# Side-chain replacements in a minibinder against a type I restriction-modification specificity protein

The target was a type I restriction modification DNA specificity domain-containing protein from Flavobacteriaceae.

Target sequence: MKLKIRNICQISTGVYVKTERVGDVYYLQARDFNTYNELDPLLKPEVFSYNINEKHYLGKGDVIIAAKGSNHFAFTYNNEVQPAVASSMFIVLRQFDQNKVIPGFISWFINHPQTQTLLEHSHKGSGIPSISKSIIGDLEINLPSLKEQELILSIDRLKINEAQLNQEIAILKNQVLNEQLLRLIQK

Starting design, a 91-residue minibinder: MSLLERLLKLIVKYLKVKLQLLRLAKGLDDELREIFREAARDAVKEFKEIIKNDDDDDDDDEDKKDKKKLKKEVKKLIEEFEEAEEEEEEE

Predicted complex (target, then binder):
């Protein structure tokens, strides 16, 4: 059965906070994520809690979606850094219906190439491309069983690990070859 | 750690990921299962060549012990894949 995203979670936006060289709260910005949509492990807190309404703090299982720019990736927050808030460049999905959906499955769906293509065609305006809460809320998804969601997520995690290992292997194979070639002239 | 030992460690991790994918694929339809099996066969073929080409290394130091252990683990994982292939062909 197709469900709209707005019917399985609460949709809000992140918050603008002035960044400093130090702080006591982590401020998640799009540039803090790599090409595998993983948060920079060296991130440091850059904003102060006295500037932040508590409603903006991320909780485990919240999904953030980059709303501005050309890359609308989704990330499931899992307490990697605490406390954290998402910048105003993000749409925030929270309070998922736990009987129907794993939040990570929503991130997988949004990150899927077909969904990304649909989001690219939804851009409006002449300035920086952006997507709205209503565009995200109107996305339709066929939710399989929770077991099927877990299977898809397990395969996806393994494929990401495979891709990263394949890249590292290619780099080392070239280094090994270059060392072996050098030995030919050092006899 | 030598470059080759680092490469062998990554190959071990990669083969373990491939085997886990094959185990998960047993619950999928035949076309998806065959896609994962073909990808695993391609990886196994490549890594057999890497192990074969490295047989002439120095035999007498501590680095050789770790390298030999890693080569054994790669060979064990390849055998595990090949045994799984044989069982499916017997259907």
């Amino acid at each position: 059965m197709k469900l709209k995203i707005r019917n399985i979670c609460q949709i809000s936006t992140g918050v603008y906070v002035k960044t400093e060289r130090v702080g006591d709260v982590y401020y998640l910005q799009a540039r803090d994520f790599n090409t595998y949509n993983e948060l920079d492990p060296l991130l440091k807190p850059e904003v102060f809690s006295y500037n932040i309404n508590e409603k903006h703090y991320l909780g485990k299982g919240d999904v953030i979606i980059a709303a501005k720019g050309s890359n609308h990736f989704a990330f499931t927050y899992n307490n990697e850094v605490q406390p954290a808030v998402a910048s105003s460049m993000f749409i925030v999905l929270r309070q998922f219906d736990q009987n129907k959906v794993i939040p990570g499955f929503i991130s997988w769906f949004i990150n899927h190439p077909q969904t990304q293509t649909l989001l690219e065609h939804s851009h409006k305006g002449s300035g920086i491309p952006s997507i709205s809460k209503s565009i995200i809320g109107d996305l339709e998804i066929n939710l399989p069983s929770l077991k099927e969601q877990e299977l898809i997520l397990s395969i996806d995690r393994l494929k990401i690990n495979e891709a990263q290992l394949n890249q590292e292997i290619a780099i080392l194979k070239n280094q090994v070859l270059n060392e072996q070639l050098l030995r030919l002239i050092q006899k | 750690m030598s470059l080759l030992e680092r490469l062998l460690k990554l190959i071990v991790k990669y083969l373990k990921v491939k085997l886990q994918l094959l185990r998960l694929a047993k619950g999928l339809d035949d076309e998806l299962r065959e896609i994962f099996r073909e990808a695993a066969r391609d990886a196994v073929k490549e890594f057999k060549e890497i192990i074969k080409n490295d047989d002439d290394d120095d035999d007498d130091d501590e680095d050789k012990k770790d390298k030999k252990k890693l080569k054994k683990e790669v060979k064990k994982l390849i055998e595990e894949f090949e045994e799984a292939e044989e069982e499916e062909e017997e259907e």

All structures and binding effects described here were inferred by computation, not observed in an experiment.

The starting design laid its first helix along a helical stretch of the target. At one end, binder Leu3 lay against target Gln175 and Glu179. Binder Leu7, Leu10 and Tyr14 surrounded target Ile169, while binder Val17, Leu21, Leu24 and Leu28 covered a hydrophobic strip formed by target Leu158, Ile155 and Leu151. Salt bridges joined binder Lys18 to target Glu162 and, from the second helix, binder Glu46 to target Lys173.

Each round made one or more replacements in the baseline, meaning the best binder design up to that point.

Round 1. Asp58Glu lengthened an acidic loop residue that had no lasting contact with the target. The score was essentially unchanged, and the starting design remained the baseline. The glutamate also stayed clear of the target, as might be expected of a conservative replacement away from the interface.

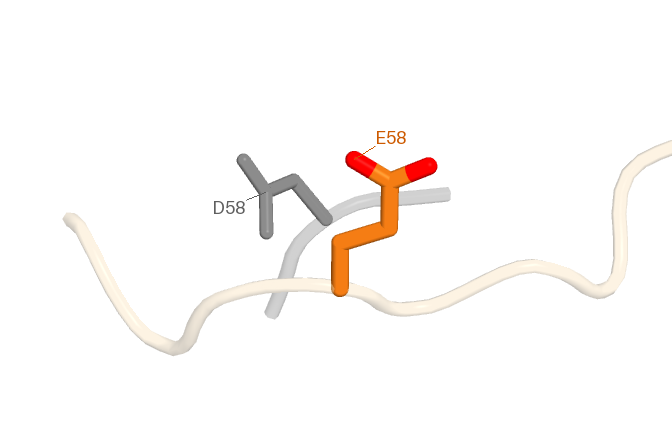
Asp58Glu, with no target residue near enough to draw; close-ups show the old side chain in gray, the new one in orange and target residues in blue. Only one of the repeated predictions is pictured each time, with dashes for its possible hydrogen bonds; only those that persist from model to model count as bonds in the text.

Round 2. Leu3Lys put a positive charge near the start of the first helix, where leucine had touched target Gln175 and Glu179. The variant scored level with the baseline and was not kept. Lysine retained both contacts, reached target Leu172 and formed a salt bridge with Glu179. That ion pair may have only just repaid the cost of stripping water from the charges.

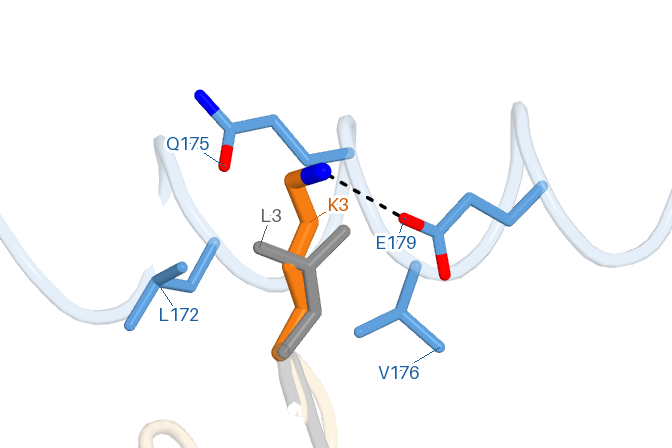
Leu3Lys beside target Leu172, Gln175, Val176 and Glu179.

Round 3. Leu10Lys replaced a first-helix leucine that rested on target Glu168, Ile169 and Leu172. By the score, this design was superior, and it became the baseline. Lysine gave up Leu172 but stayed against the other two and formed a salt bridge with Glu168. It probably suited this border between nonpolar and acidic surface because it carries a charge at the end of a hydrocarbon stem.

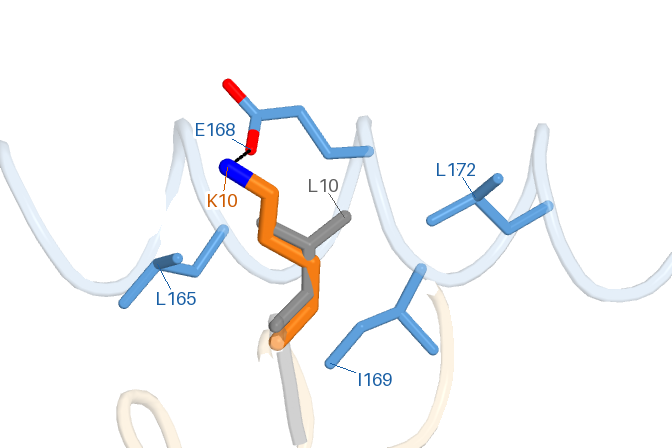
Leu10Lys with target Leu165, Glu168, Ile169 and Leu172.

Round 4. Leu3Asp placed an acid where the binder's leucine met target Gln175 and Glu179. The result was inferior by the score and was set aside. Aspartate lost Gln175 and brought its negative charge close to Glu179, while farther away binder Phe36 lost contacts it had in the baseline. Since lysine had been tolerated at position 3, charge repulsion was a plausible cause.

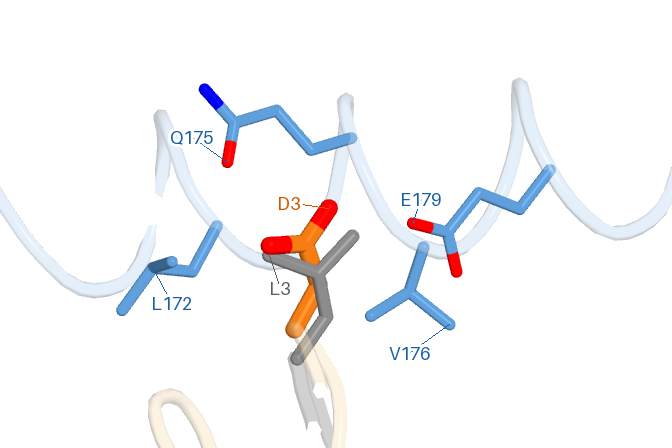
Leu3Asp near target Leu172, Gln175, Val176 and Glu179.

Round 5. Leu3His/Lys10Ser/Val17Tyr changed three first-helix positions. Leu3 had touched target Gln175 and Glu179, Lys10 target Glu168 and Ile169, and Val17 target Leu158 and Glu162. The combination proved far inferior by the score, so the baseline stood. Histidine hydrogen-bonded to Glu179, serine traded the Glu168 salt bridge for a hydrogen bond, and tyrosine lay against target Leu158, Asn161 and Leu165. The lost ion pair or the added bulk at position 17 may have hurt, but their effects could not be separated.

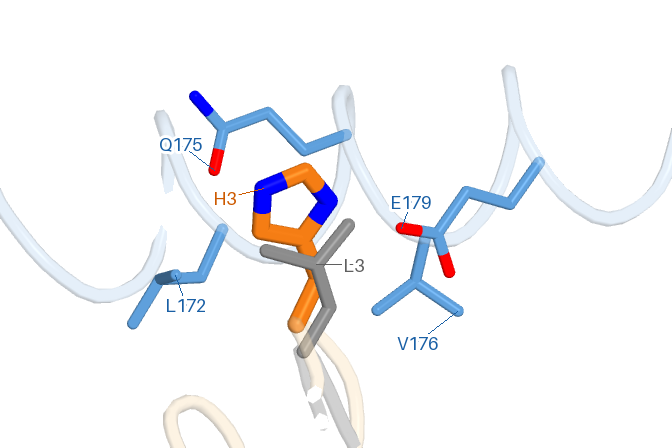
Leu3His with target Leu172, Gln175, Val176 and Glu179.

Round 6. Phe36Leu shrank a second-helix residue that, in the baseline, reached target Ile155 and Lys159. It was inferior by the score and was dropped. Leucine made no stable target contact, and binder Tyr14 and Leu21 lost touch with target Leu165 and Lys159, respectively. The larger ring probably both reached the target and supported the first helix.

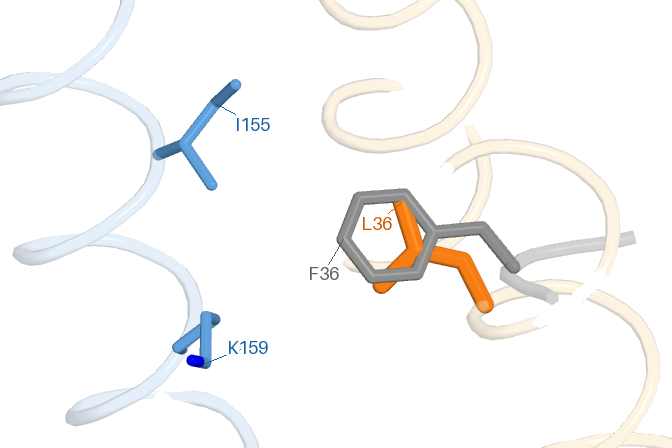
Phe36Leu with target Ile155 and Lys159.

Round 7. Lys10Met/Leu28Ile/Phe47Trp altered the lysine paired with target Glu168, a first-helix leucine now resting on target Leu151, and a second-helix phenylalanine that grazed target Ile169. The score marked this design as inferior, and it was not kept. Methionine touched only Ile169, isoleucine stayed on Leu151, and tryptophan met target Ile169 and Lys173. Losing Glu168 may have outweighed the new packing, although none of these replacements was tested alone.

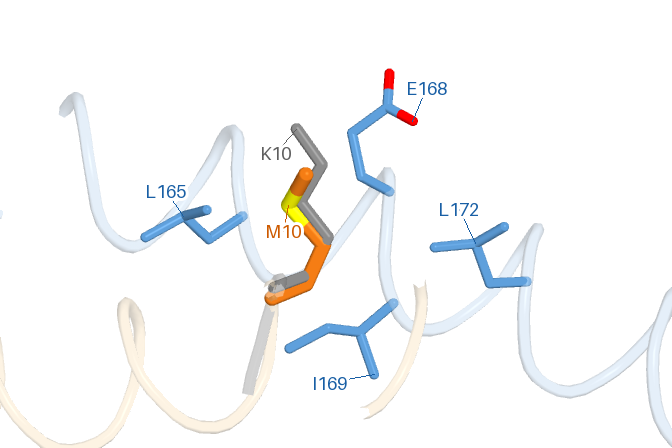
Lys10Met beside target Leu165, Glu168, Ile169 and Leu172.

Round 8. Arg6Gln removed the charge from a first-helix residue lying against target Leu172. The score hardly moved, and arginine stayed. Glutamine made the same contact, which suggested that the charge mattered little here.

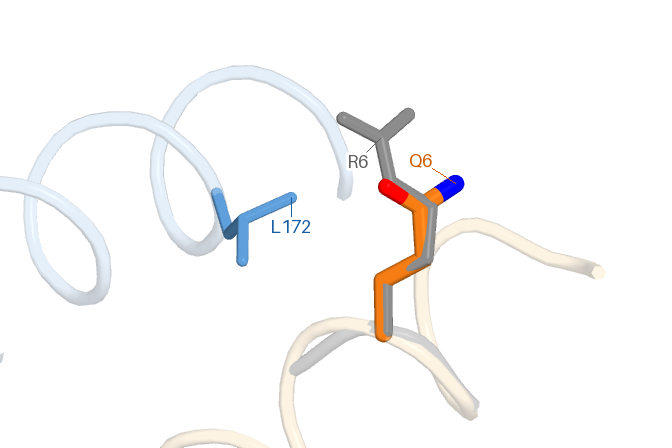
Arg6Gln next to target Leu172.

Round 9. Leu7Met exchanged a first-helix leucine that touched target Ile169, Leu172 and Lys173. The two designs were comparable by the score, so the baseline held. Methionine lost Ile169 but kept the others, and its similar size and hydrophobicity apparently sufficed.

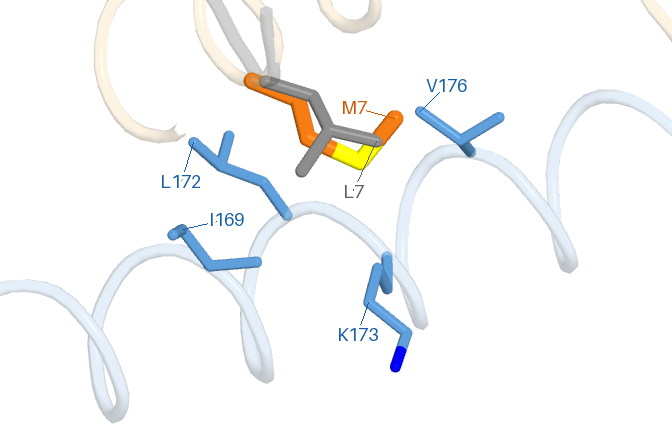
Leu7Met among target Ile169, Leu172, Lys173 and Val176.

Round 10. Tyr14His put a smaller ring in the middle of the first helix, where tyrosine contacted target Glu162, Leu165, Asn166 and Ile169. This made no appreciable difference to the score and was not carried forward. Histidine hydrogen-bonded to Asn166 and stayed against the other three, perhaps making up in polar contact what it lacked in size.

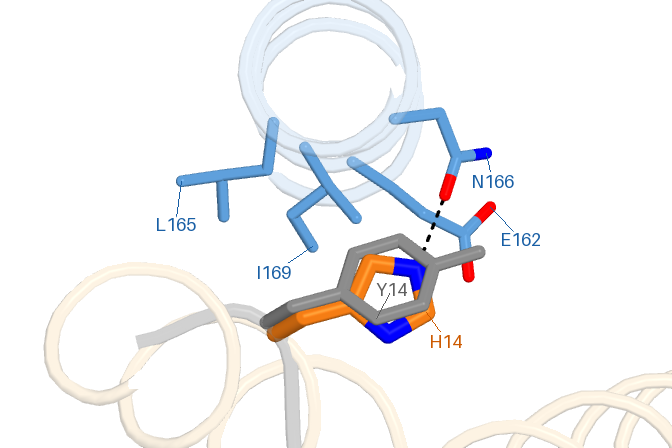
Tyr14His with target Glu162, Leu165, Asn166 and Ile169.

Round 11. Leu21Arg introduced a charge where the first helix sat on target Ile155, Leu158 and Lys159. By the score the variant was far inferior, and it was discarded. Arginine formed a salt bridge with target Glu162 but no longer touched Ile155. The new ion pair apparently could not substitute for a compact side chain fitted to the hydrophobic strip.

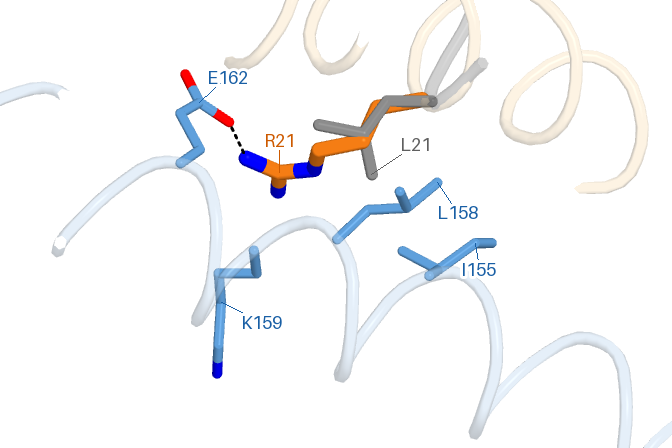
Leu21Arg with target Ile155, Leu158, Lys159 and Glu162.

Round 12. Tyr14Trp/Leu28Gly/Ile50Val changed the tyrosine lying across target Glu162, Leu165, Asn166 and Ile169, the leucine on target Leu151, and a second-helix isoleucine that skimmed target Lys173. The design came out far inferior by the score and went no further. Tryptophan hydrogen-bonded to Asn166 but left Glu162, and neither glycine nor valine held a target contact. Glycine removes packing and tends to loosen helices, making it a reasonable but unproven suspect.

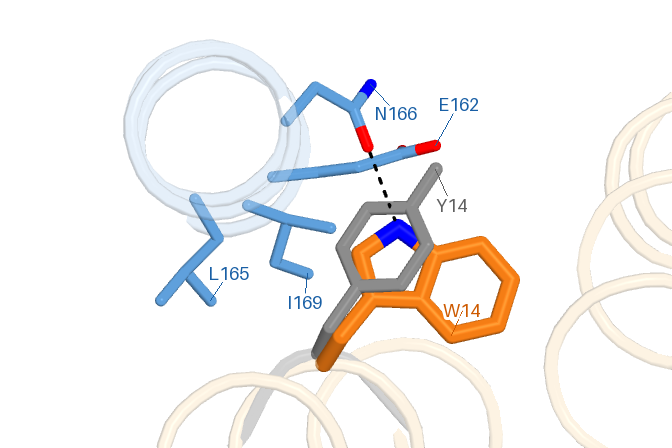
Tyr14Trp beside target Glu162, Leu165, Asn166 and Ile169.

Round 13. Ile50Ser substituted a small polar residue for the binder isoleucine at the fringe of target Lys173. It was inferior by the score, and isoleucine was retained. Serine did not engage the target, and binder Phe36 came away from target Ile155 and Lys159. Because so little direct contact was at stake, the cost may have come from altered packing between the binder's helices.

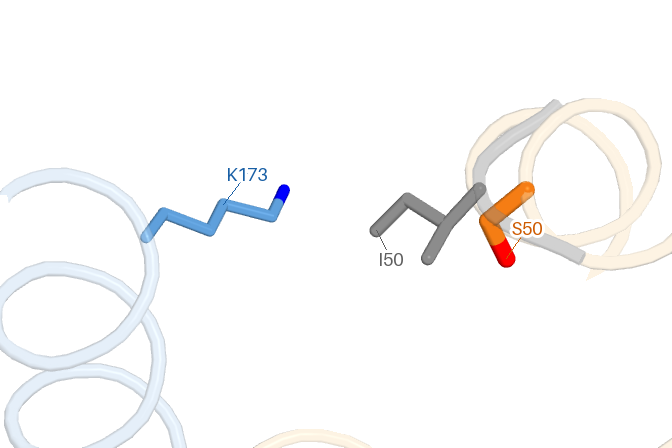
Ile50Ser near target Lys173.

Round 14. Leu32Tyr enlarged a second-helix residue that only brushed target Ile155. The baseline was superior by the score and stayed in place. Tyrosine found no lasting target contact, and binder Phe36, one turn away, lost Ile155. The added bulk may have disturbed that neighbor.

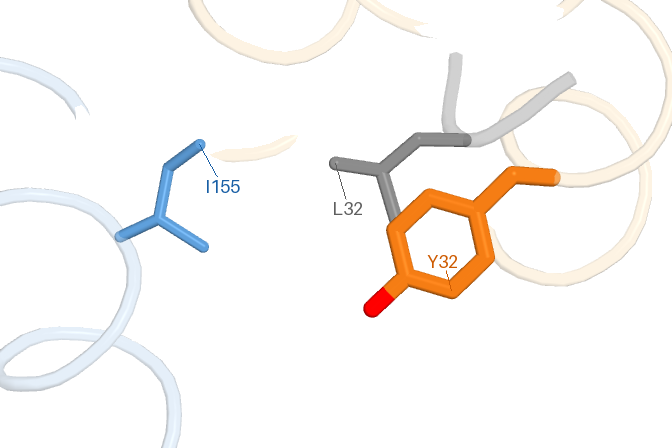
Leu32Tyr near target Ile155.

Round 15. Leu21Trp set a large aromatic residue where the binder's leucine met target Ile155, Leu158 and Lys159. The outcome was far inferior by the score, leaving the baseline intact. Tryptophan kept Ile155 and hydrogen-bonded to target Glu162, but lost Leu158 and Lys159, while binder Phe36 lost its target contacts. Together with the arginine result, this suggested that the site depended on leucine's size and shape as well as its hydrophobicity.

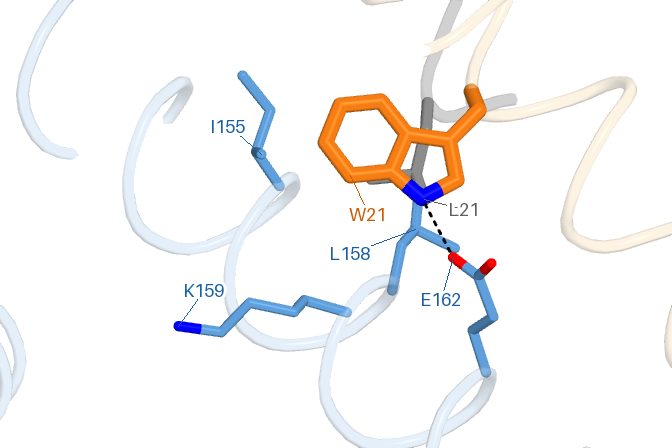
Leu21Trp among target Ile155, Leu158, Lys159 and Glu162.

Round 16. Leu4Trp enlarged an early first-helix residue in marginal contact with target Val176. It scored on a par with the baseline and was not adopted. Tryptophan settled against Val176, but extra packing at this edge seemed to add little.

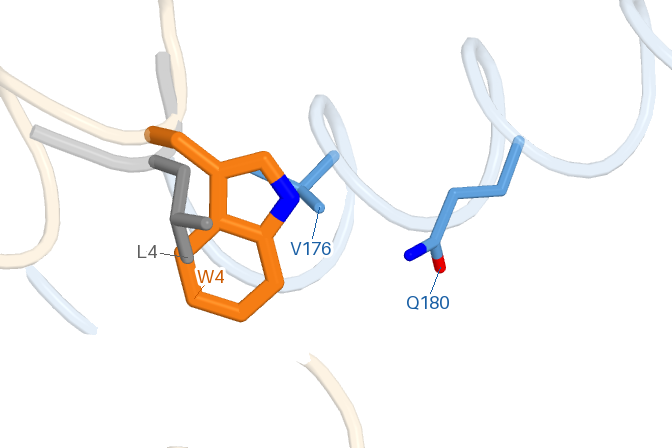
Leu4Trp with target Val176 and Gln180.

Round 17. Gly27Lys added a side chain late in the first helix, where glycine scarcely reached target Leu151. The score stayed about where it was, and so glycine remained. Lysine lay against Leu151, binder Leu28 reached target Glu148, and binder Tyr14 gained a hydrogen bond to target Glu162. The contacts did not explain why these additions brought no benefit.

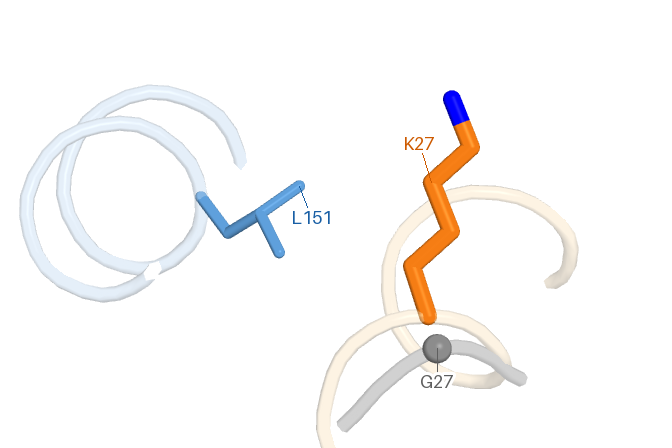
Gly27Lys next to target Leu151.

Round 18. Leu4Lys/Lys10Ile/Leu28Trp spanned the first helix. Leu4 had grazed target Val176, Lys10 had paired with target Glu168 and touched Ile169, and Leu28 had rested on target Leu151. This design was superior by the score and became the baseline. Lys4 lay against Val176, as binder Leu3 now did too. Ile10 gave up the salt bridge but covered target Leu165, Glu168 and Ile169. Trp28 spread over target Glu148, Leu151, Ile152 and Ile155 and hydrogen-bonded to Glu148. Broader nonpolar coverage was a likely reason, though no single replacement could be credited.

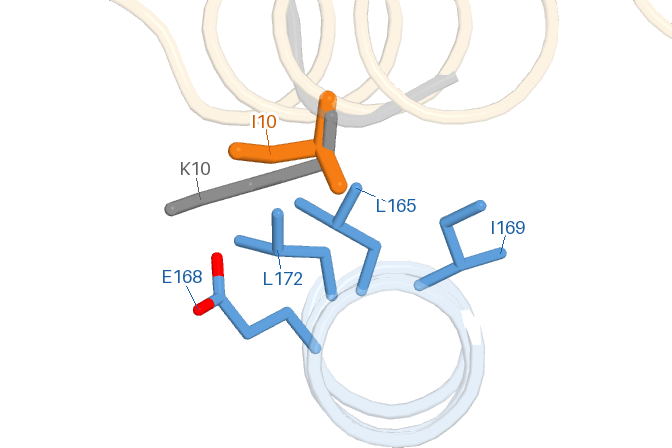
Lys10Ile with target Leu165, Glu168, Ile169 and Leu172.

The design from round 18 was the best overall. It differed from the start by Leu4Lys/Leu10Ile/Leu28Trp, was far superior to it by the score, and had a confidently predicted interface.

Final design: MSLKERLLKIIVKYLKVKLQLLRLAKGWDDELREIFREAARDAVKEFKEIIKNDDDDDDDDEDKKDKKKLKKEVKKLIEEFEEAEEEEEEE

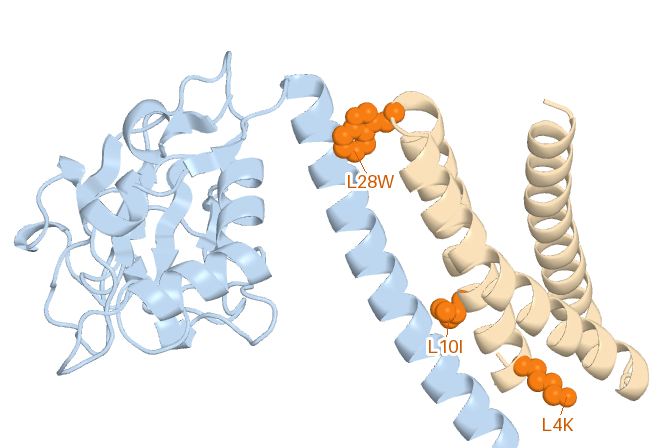
The final complex, with the target in pale blue, the binder in pale orange and the side chains of Leu4Lys/Leu10Ile/Leu28Trp as orange spheres.

Against this target, the predictions favored a helix covering the hydrophobic strip from target Leu151 to Val176, carried by binder positions 3, 7, 10, 14, 17, 21, 24 and 28 and flanked by salt bridges from binder Lys18 and Glu46. The clearest preference was for leucine at position 21. Position 7 accepted leucine or methionine, and position 14 tyrosine or histidine. At position 10, a lysine paired with target Glu168 was superior to leucine, yet the best design used isoleucine there, together with lysine at 4 and a broad, hydrogen-bonding tryptophan at 28. On the binder's second helix, the predictions favored keeping Leu32, Phe36 and Ile50, probably as hydrophobic support.

The changes to avoid for predicted binding were arginine or tryptophan at position 21, an acid at position 3 beside target Glu179, a smaller side chain at 36 or 50, and tyrosine at 32. New salt bridges and hydrogen bonds were no guarantee of a predicted gain, least of all when they came at the expense of packing on the hydrophobic strip.